# Fitting a nanobody to a TrpR-like protein, mutation by mutation

An arginine one residue from the end of the chain marks the edge of the binding site on our target, a bacterial TrpR-like protein of the YerC/YecD family. Around and beyond it lies a mostly helical surface where leucines mix with glutamines and lysines. Every structure and binding effect here is computed, and none is measured.

The target: MNWKNEKLKNLAKAFSVLKTPHDIANFLRDLCTLDELEEMSNRWQAVLLLNQGKTYREVAKITKLSTTTITRIAHWLEHGEDGYKKALENLRK

The starting nanobody: QVQLQESGGGLVQAGGSLRLSCAVSGIDIEWALNYWYRQAPGKQRELVAIILTTGNEYYADSAKGRFTISRDNTKNTVYLQMDNLKPEDTAVYYCNAGLYSDSYWGQGTQVTVSS

The predicted pose of the binder on its target:
Amino acid sequence: MNWKNEKLKNLAKAFSVLKTPHDIANFLRDLCTLDELEEMSNRWQAVLLLNQGKTYREVAKITKLSTTTITRIAHWLEHGEDGYKKALENLRK
Amino acid sequence: QVQLQESGGGLVQAGGSLRLSCAVSGIDIEWALNYWYRQAPGKQRELVAIILTTGNEYYADSAKGRFTISRDNTKNTVYLQMDNLKPEDTAVYYCNAGLYSDSYWGQGTQVTVSS
């Protein structure tokens, strides 16, 4: 998949101009269904738990995400485009 | 300097209740994963409960239905309400705060449940 296409570039630009968590949360609410927001929120919690050294099985039980989903998140945390790593780094500042 | 201090432990009869507190300074608990662990004599430390940054809660099977984790962000304090206590719950209870890549532990508080 060529994920760096023009559609994604335009969406990413919109995110890049939102300056506060409040503005980003409102944009996400306009853009997504409540179910989509909950799924994304659960995936971020899985990132936090994995970053604290929890096992895949523990993370699946805690977040109620499938082990397949947890494995995919862990793969992208370690070998992805560093989006998760960059966010974690910036949150430590 | 980050510090976690547990309190509220003690001796209680089986069937009784205790409320543990974990007072936190140096970080905001709102942004941390907050855990309770316990360690009984001769056993490995085991997870009891977590409260996620969202406020959602997870419980180990041994704690479900009897224990409740909660937090008060204005007091920067995490709680563990323990009801219907059993002798098997006897342990030192530790709180932990996981803030992104960092992890902080309290000193522990003893809970002893007599039959």

Numbering runs sequentially along each chain, rather than following an antibody scheme. Each step mutates the incumbent, the best design so far, and is compared with it.

## Step 1: G98A

Q: The binder's Gly98, in CDR3, only grazes the target's Gln52. Does G98A do anything to binding?

A: Yes, it is predicted to weaken it. No reliable pose emerges, but glycine allows backbone shapes that this loop may need.

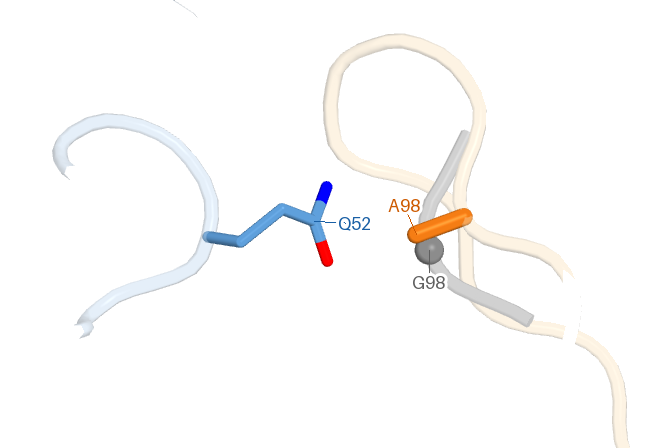
G98A near the target's Gln52, with the old side chain gray, the new one orange and target residues blue. Dashes in these pictures mark polar contacts in a single prediction; some don't hold up in repeat predictions, and the text doesn't count them.

## Step 2: L52T

Q: Leu52, in the binder's CDR2, rests against the target's Gln45 and Ile62. How does L52T change affinity?

A: It probably lowers it. The model cannot place this variant with confidence; shorter, more polar threonine may leave Ile62 poorly covered.

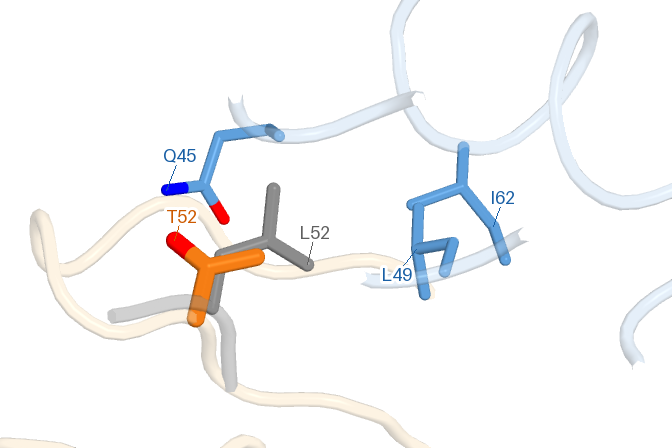
L52T laid onto the incumbent's pose, with target Gln45, Leu49 and Ile62.

## Step 3: Y35R

Q: The binder's Tyr35, in CDR1, lies against the target's Lys54. How does Y35R compare with the incumbent?

A: It probably underperforms. The pose is uncertain, though a positive charge beside lysine plausibly causes repulsion.

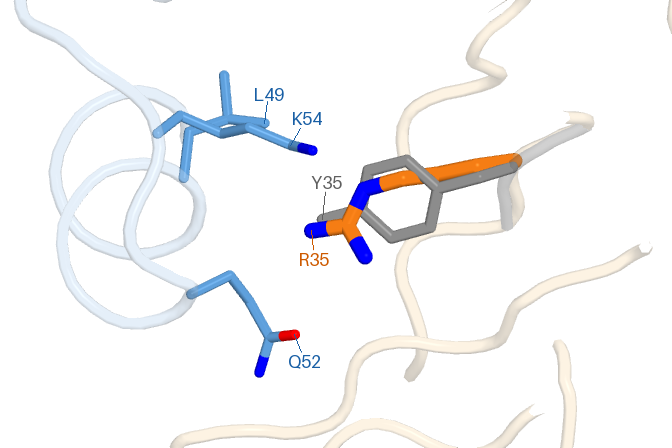
Y35R overlaid on the incumbent's pose, with target Leu49, Gln52 and Lys54.

## Step 4: Y58S

Q: Tyr58, in the binder's CDR2, covers the target's Lys61 and Ile62. Does binding go down after Y58S?

A: Yes, predicted binding drops, and no trustworthy pose appears. Serine presumably cannot fill the space the tyrosine occupies.

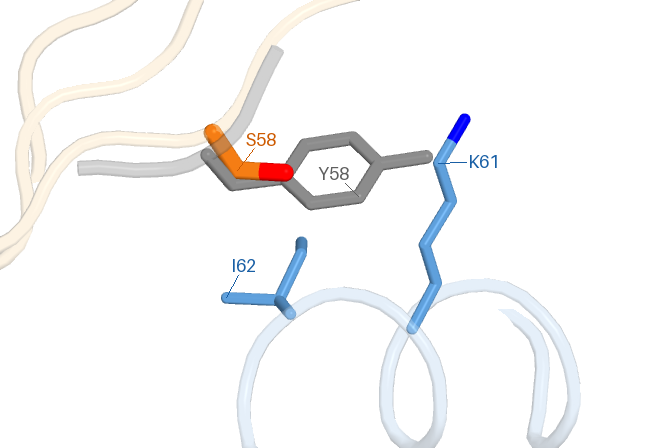
Y58S beside target Lys61 and Ile62.

## Step 5: T53A

Q: The binder's Thr53, also in CDR2, hydrogen-bonds to the target's Gln45. Is there any benefit from T53A?

A: None; it is a predicted liability. The placement is unresolved, but alanine has no hydroxyl to offer the glutamine.

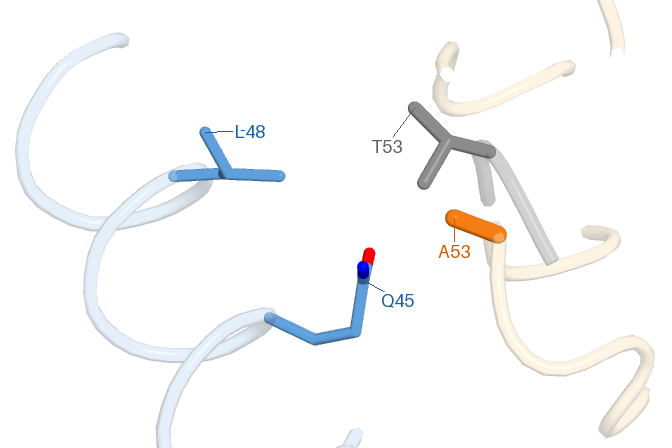
T53A with target Gln45 and Leu48.

## Step 6: I50L

Q: Ile50, in the binder's CDR2, touches the target's Ile62. Will the target be held less tightly after I50L?

A: Yes, less tightly in the prediction, with no dependable pose. Leucine is just as large and oily, so isoleucine's particular branching may matter.

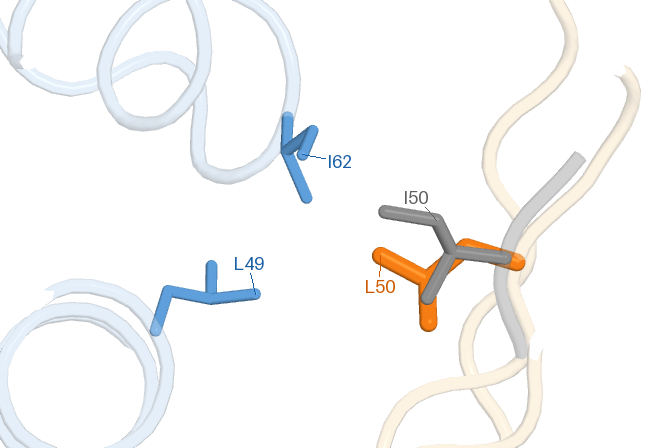
I50L near target Leu49 and Ile62.

## Step 7: T53V

Q: T53V swaps a methyl for the hydroxyl of the binder's Thr53, which bonds to the target's Gln45. Does it affect binding?

A: Yes, computed binding weakens, and the pose is in doubt. Valine keeps threonine's shape, which suggests that shape alone is insufficient.

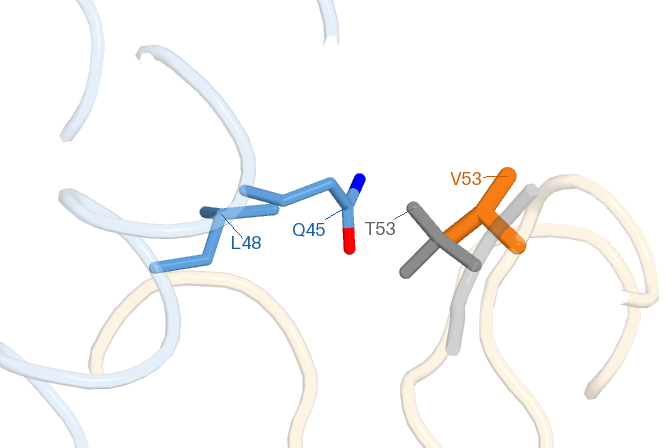
T53V alongside target Gln45 and Leu48.

## Step 8: T53S

Q: T53S keeps the hydroxyl at the binder's contact with target Gln45 and drops the methyl. How does affinity change?

A: It probably falls, again without a convincing pose. Taken with alanine and valine, this suggests the position needs both hydroxyl and branch, the methyl perhaps helping to aim the bond.

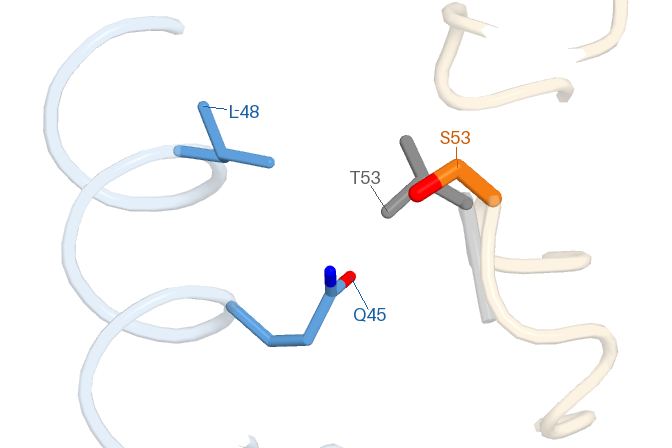
T53S laid onto the incumbent's pose, with target Gln45 and Leu48.

## Step 9: G98S

Q: G98S puts a small polar group where the binder's glycine brushes the target's Gln52. How does it measure up?

A: It probably trails the incumbent. No firm pose is found, and any hydrogen bond serine might offer apparently fails to make up for replacing glycine.

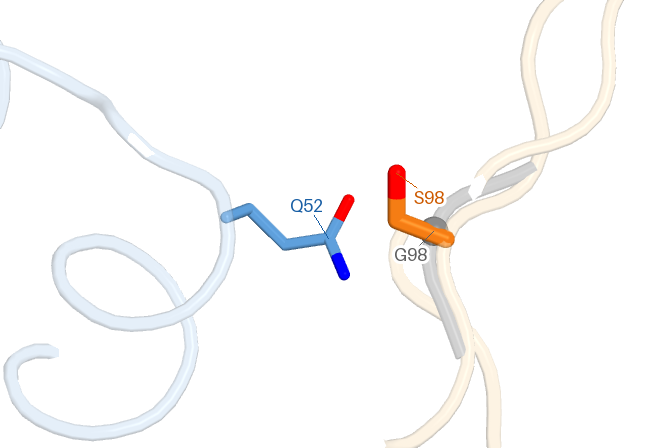
G98S superimposed on the incumbent's pose, near target Gln52.

## Step 10: G98E

Q: G98E brings a long, acidic side chain to the binder's faint contact with target Gln52. Does binding decline?

A: Yes, it is expected to, and the pose is unreliable. Three different replacements now fare worse, hinting at limited room or a backbone that prefers glycine.

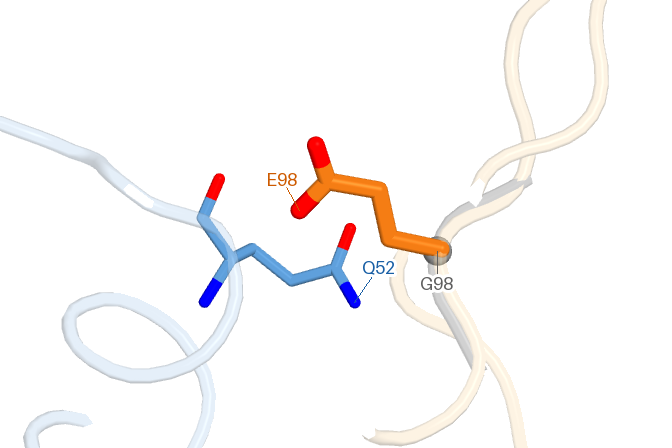
G98E laid onto the incumbent's pose, near target Gln52.

## Step 11: Y58F

Q: Y58F removes only the hydroxyl from the binder ring lying on the target's Lys61 and Ile62. Is anything gained?

A: No, the model counts it as a loss and gives no secure pose. The ring alone seems insufficient, though the starting contacts don't explain why the hydroxyl would matter.

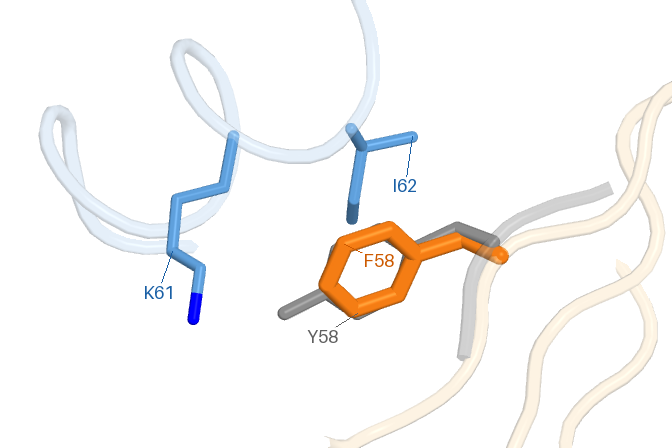
Y58F with target Lys61 and Ile62.

## Step 12: T54Q

Q: Thr54, in the binder's CDR2, leans on the target's Gln45. Does T54Q loosen the grip?

A: Yes, a looser grip is predicted. The binder's placement is unclear; glutamine may be too long or flexible for this spot.

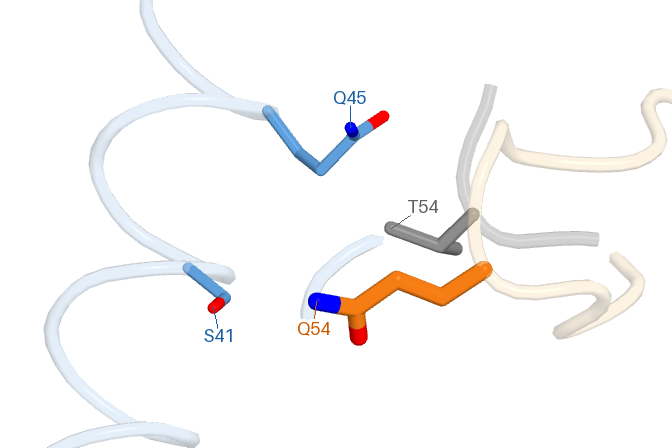
T54Q near target Ser41 and Gln45.

## Step 13: Y100S

Q: Tyr100, in the binder's CDR3, sits against the target's Leu48, Leu88, Leu91 and Arg92, while its backbone hydrogen-bonds to Asn51 and Gln52. Does Y100S do anything to binding?

A: Yes, it greatly strengthens predicted binding, and this becomes the incumbent. Ser100 keeps the backbone bonds and the Arg92 contact, and adds a hydrogen bond to the backbone of the target's Leu88. Elsewhere, the binder's Thr53 now touches target Leu48, while its Ser101 loses a bond to target Asn51.

Despite its many contacts, the ring may have been wedging the partners apart. Serine plausibly lets them settle together while supplying a well-placed hydroxyl.

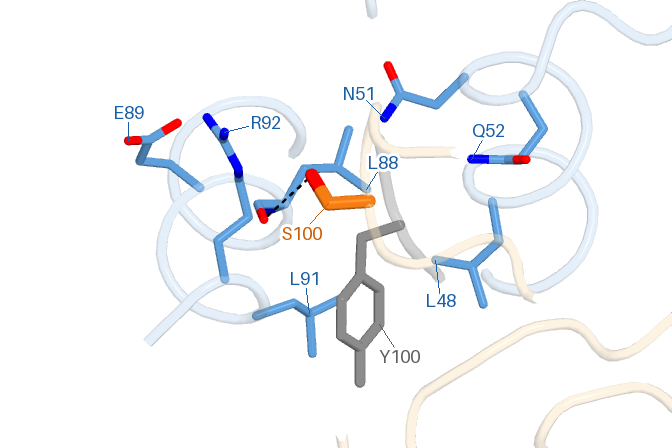
Y100S among target Leu48, Asn51, Gln52, Leu88, Leu91 and Arg92.

## Step 14: I50R

Q: On the Y100S design, I50R replaces the binder isoleucine that meets the target's Ile62. What happens to affinity?

A: It probably falls sharply, and no credible pose remains. Arginine brings bulk and charge to an oily contact. Since leucine also fared worse, a specific nonpolar shape seems to be preferred.

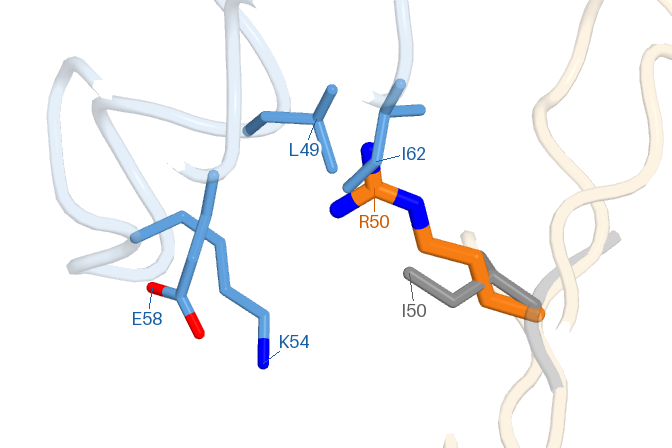
I50R overlaid on the incumbent's pose, with target Leu49, Lys54, Glu58 and Ile62.

## Step 15: Y58E

Q: Y58E puts an acid where the binder's tyrosine covers the target's Lys61 and Ile62. How does it compare with the incumbent?

A: It probably does far worse, with the pose left undetermined. Glutamate could in principle pair with lysine, but the serine, phenylalanine and glutamate results together suggest a need for the whole tyrosine.

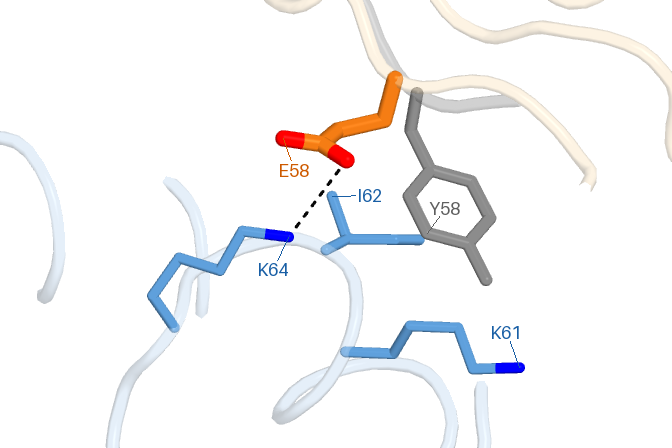
Y58E near target Lys61, Ile62 and Lys64.

## Step 16: L33M

Q: Leu33, in the binder's CDR1, nestles against the target's Leu48 and Leu49. Does binding go down after L33M?

A: Yes, steeply in the prediction. Met33 keeps both leucine contacts and also reaches the target's Gln52. However, the binder's Thr53 loses a backbone hydrogen bond to target Gln45, and Thr54 loses touch with that same residue. The longer side chain may shift the binder enough to unseat CDR2.

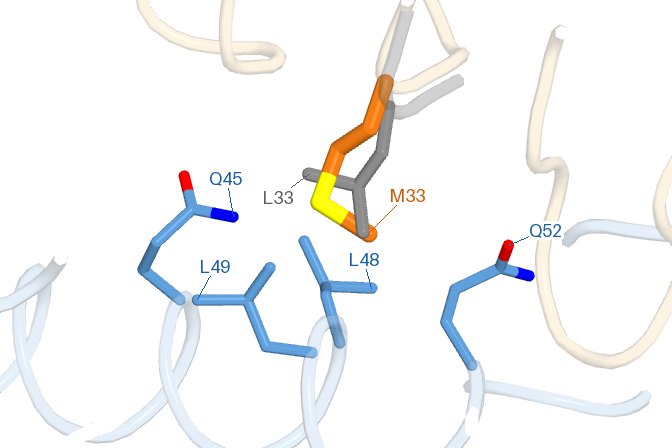
L33M with target Gln45, Leu48, Leu49 and Gln52.

## Step 17: T54N

Q: T54N places a short amide where the binder's Thr54 rests on the target's Gln45. Is there any benefit?

A: Yes, a large predicted one, and the design with Y100S and T54N takes over as incumbent. Asn54 stays against Gln45 and adds a hydrogen bond to the target's Ser41. Its amide seems to have a suitable reach, whereas glutamine's may overshoot. Glutamine was tried before Y100S, though, so the comparison is imperfect.

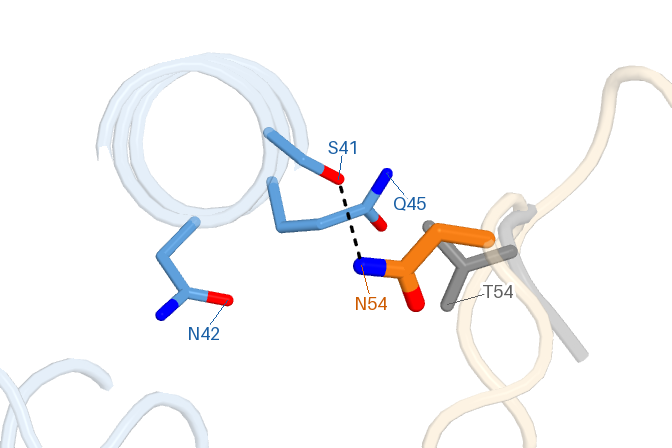
T54N beside target Ser41, Asn42 and Gln45.

## Step 18: S100G

Q: The binder's Ser100 bonds to the target's Asn51, Gln52 and Leu88 backbone, and touches Arg92. Will the target be held less tightly after S100G?

A: Yes, modelled binding is weaker. Gly100 retains the backbone bonds to Asn51 and Gln52 but loses the Leu88 bond and the Arg92 contact. Serine's advantage therefore seems to involve its own contacts as well as its small size.

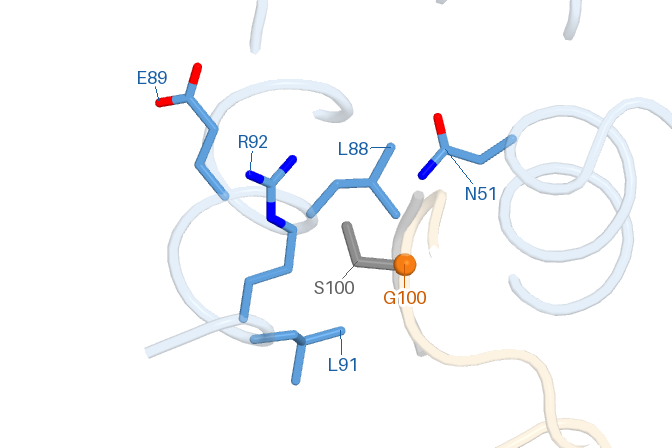
S100G with target Asn51, Leu88, Leu91 and Arg92.

## Step 19: G98A

Q: The binder's Gly98 still only skims the target's Gln52. With Y100S and T54N in place, does G98A affect binding?

A: Yes, it is again predicted to weaken it. This time the model places Ala98 against Gln52. The added contact doesn't explain the decline, which may reflect strain in the loop.

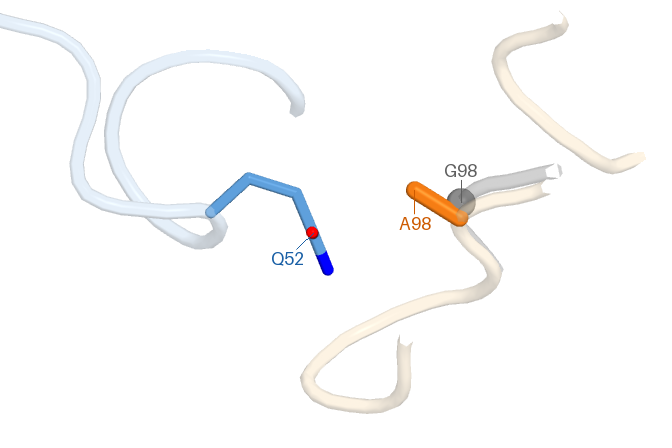
G98A on the double mutant, beside target Gln52.

## The resulting design

The best design overall carries Y100S and T54N. It is predicted to bind far better than the start, and its modelled interface is confident.

Its sequence: QVQLQESGGGLVQAGGSLRLSCAVSGIDIEWALNYWYRQAPGKQRELVAIILTNGNEYYADSAKGRFTISRDNTKNTVYLQMDNLKPEDTAVYYCNAGLSSDSYWGQGTQVTVSS

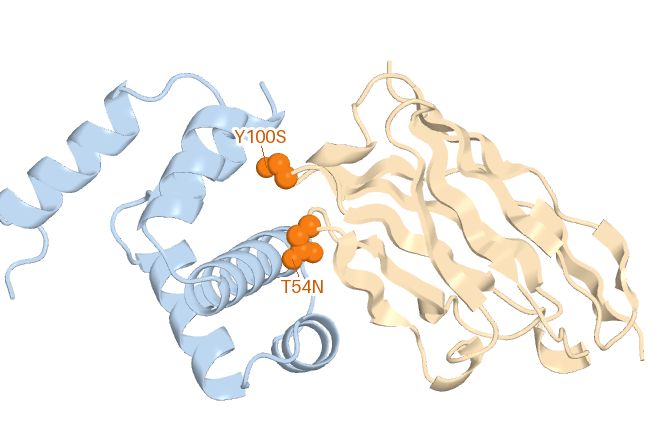
The whole final complex, with the target pale blue, the binder pale orange and the side chains that differ from the start as orange spheres.

## What this target wants from a binder

In CDR3, the predictions favor a small hydroxyl side chain at position 100. Serine bonds to the backbone of the target's Leu88 and outperforms tyrosine, while glycine gives up some of that gain. The loop's backbone engages the target's Asn51 and Gln52, and the binder's Asp102 forms a salt bridge with Arg92. Position 98 does best as glycine.

In CDR2, they favor threonine at 53 for the target's Gln45 and asparagine at 54 for its Ser41. The binder's Ile50, Leu52 and Tyr58 gather around the target's Ile62, and no replacement tried improves on them.

In CDR1, they favor leucine at 33 against the target's Leu48 and Leu49, and tyrosine at 35 against Lys54. The binder's Trp31 also meets target Leu91 and its framework Tyr37 bonds to Lys54, though neither is varied here.

The predictions argue against charge at binder positions 35, 50 and 58, extra length at 33, and any side chain at 98. They also caution against designing for contact alone: methionine at 33 and tyrosine at 100 each touch more of the target than the residues that outperform them.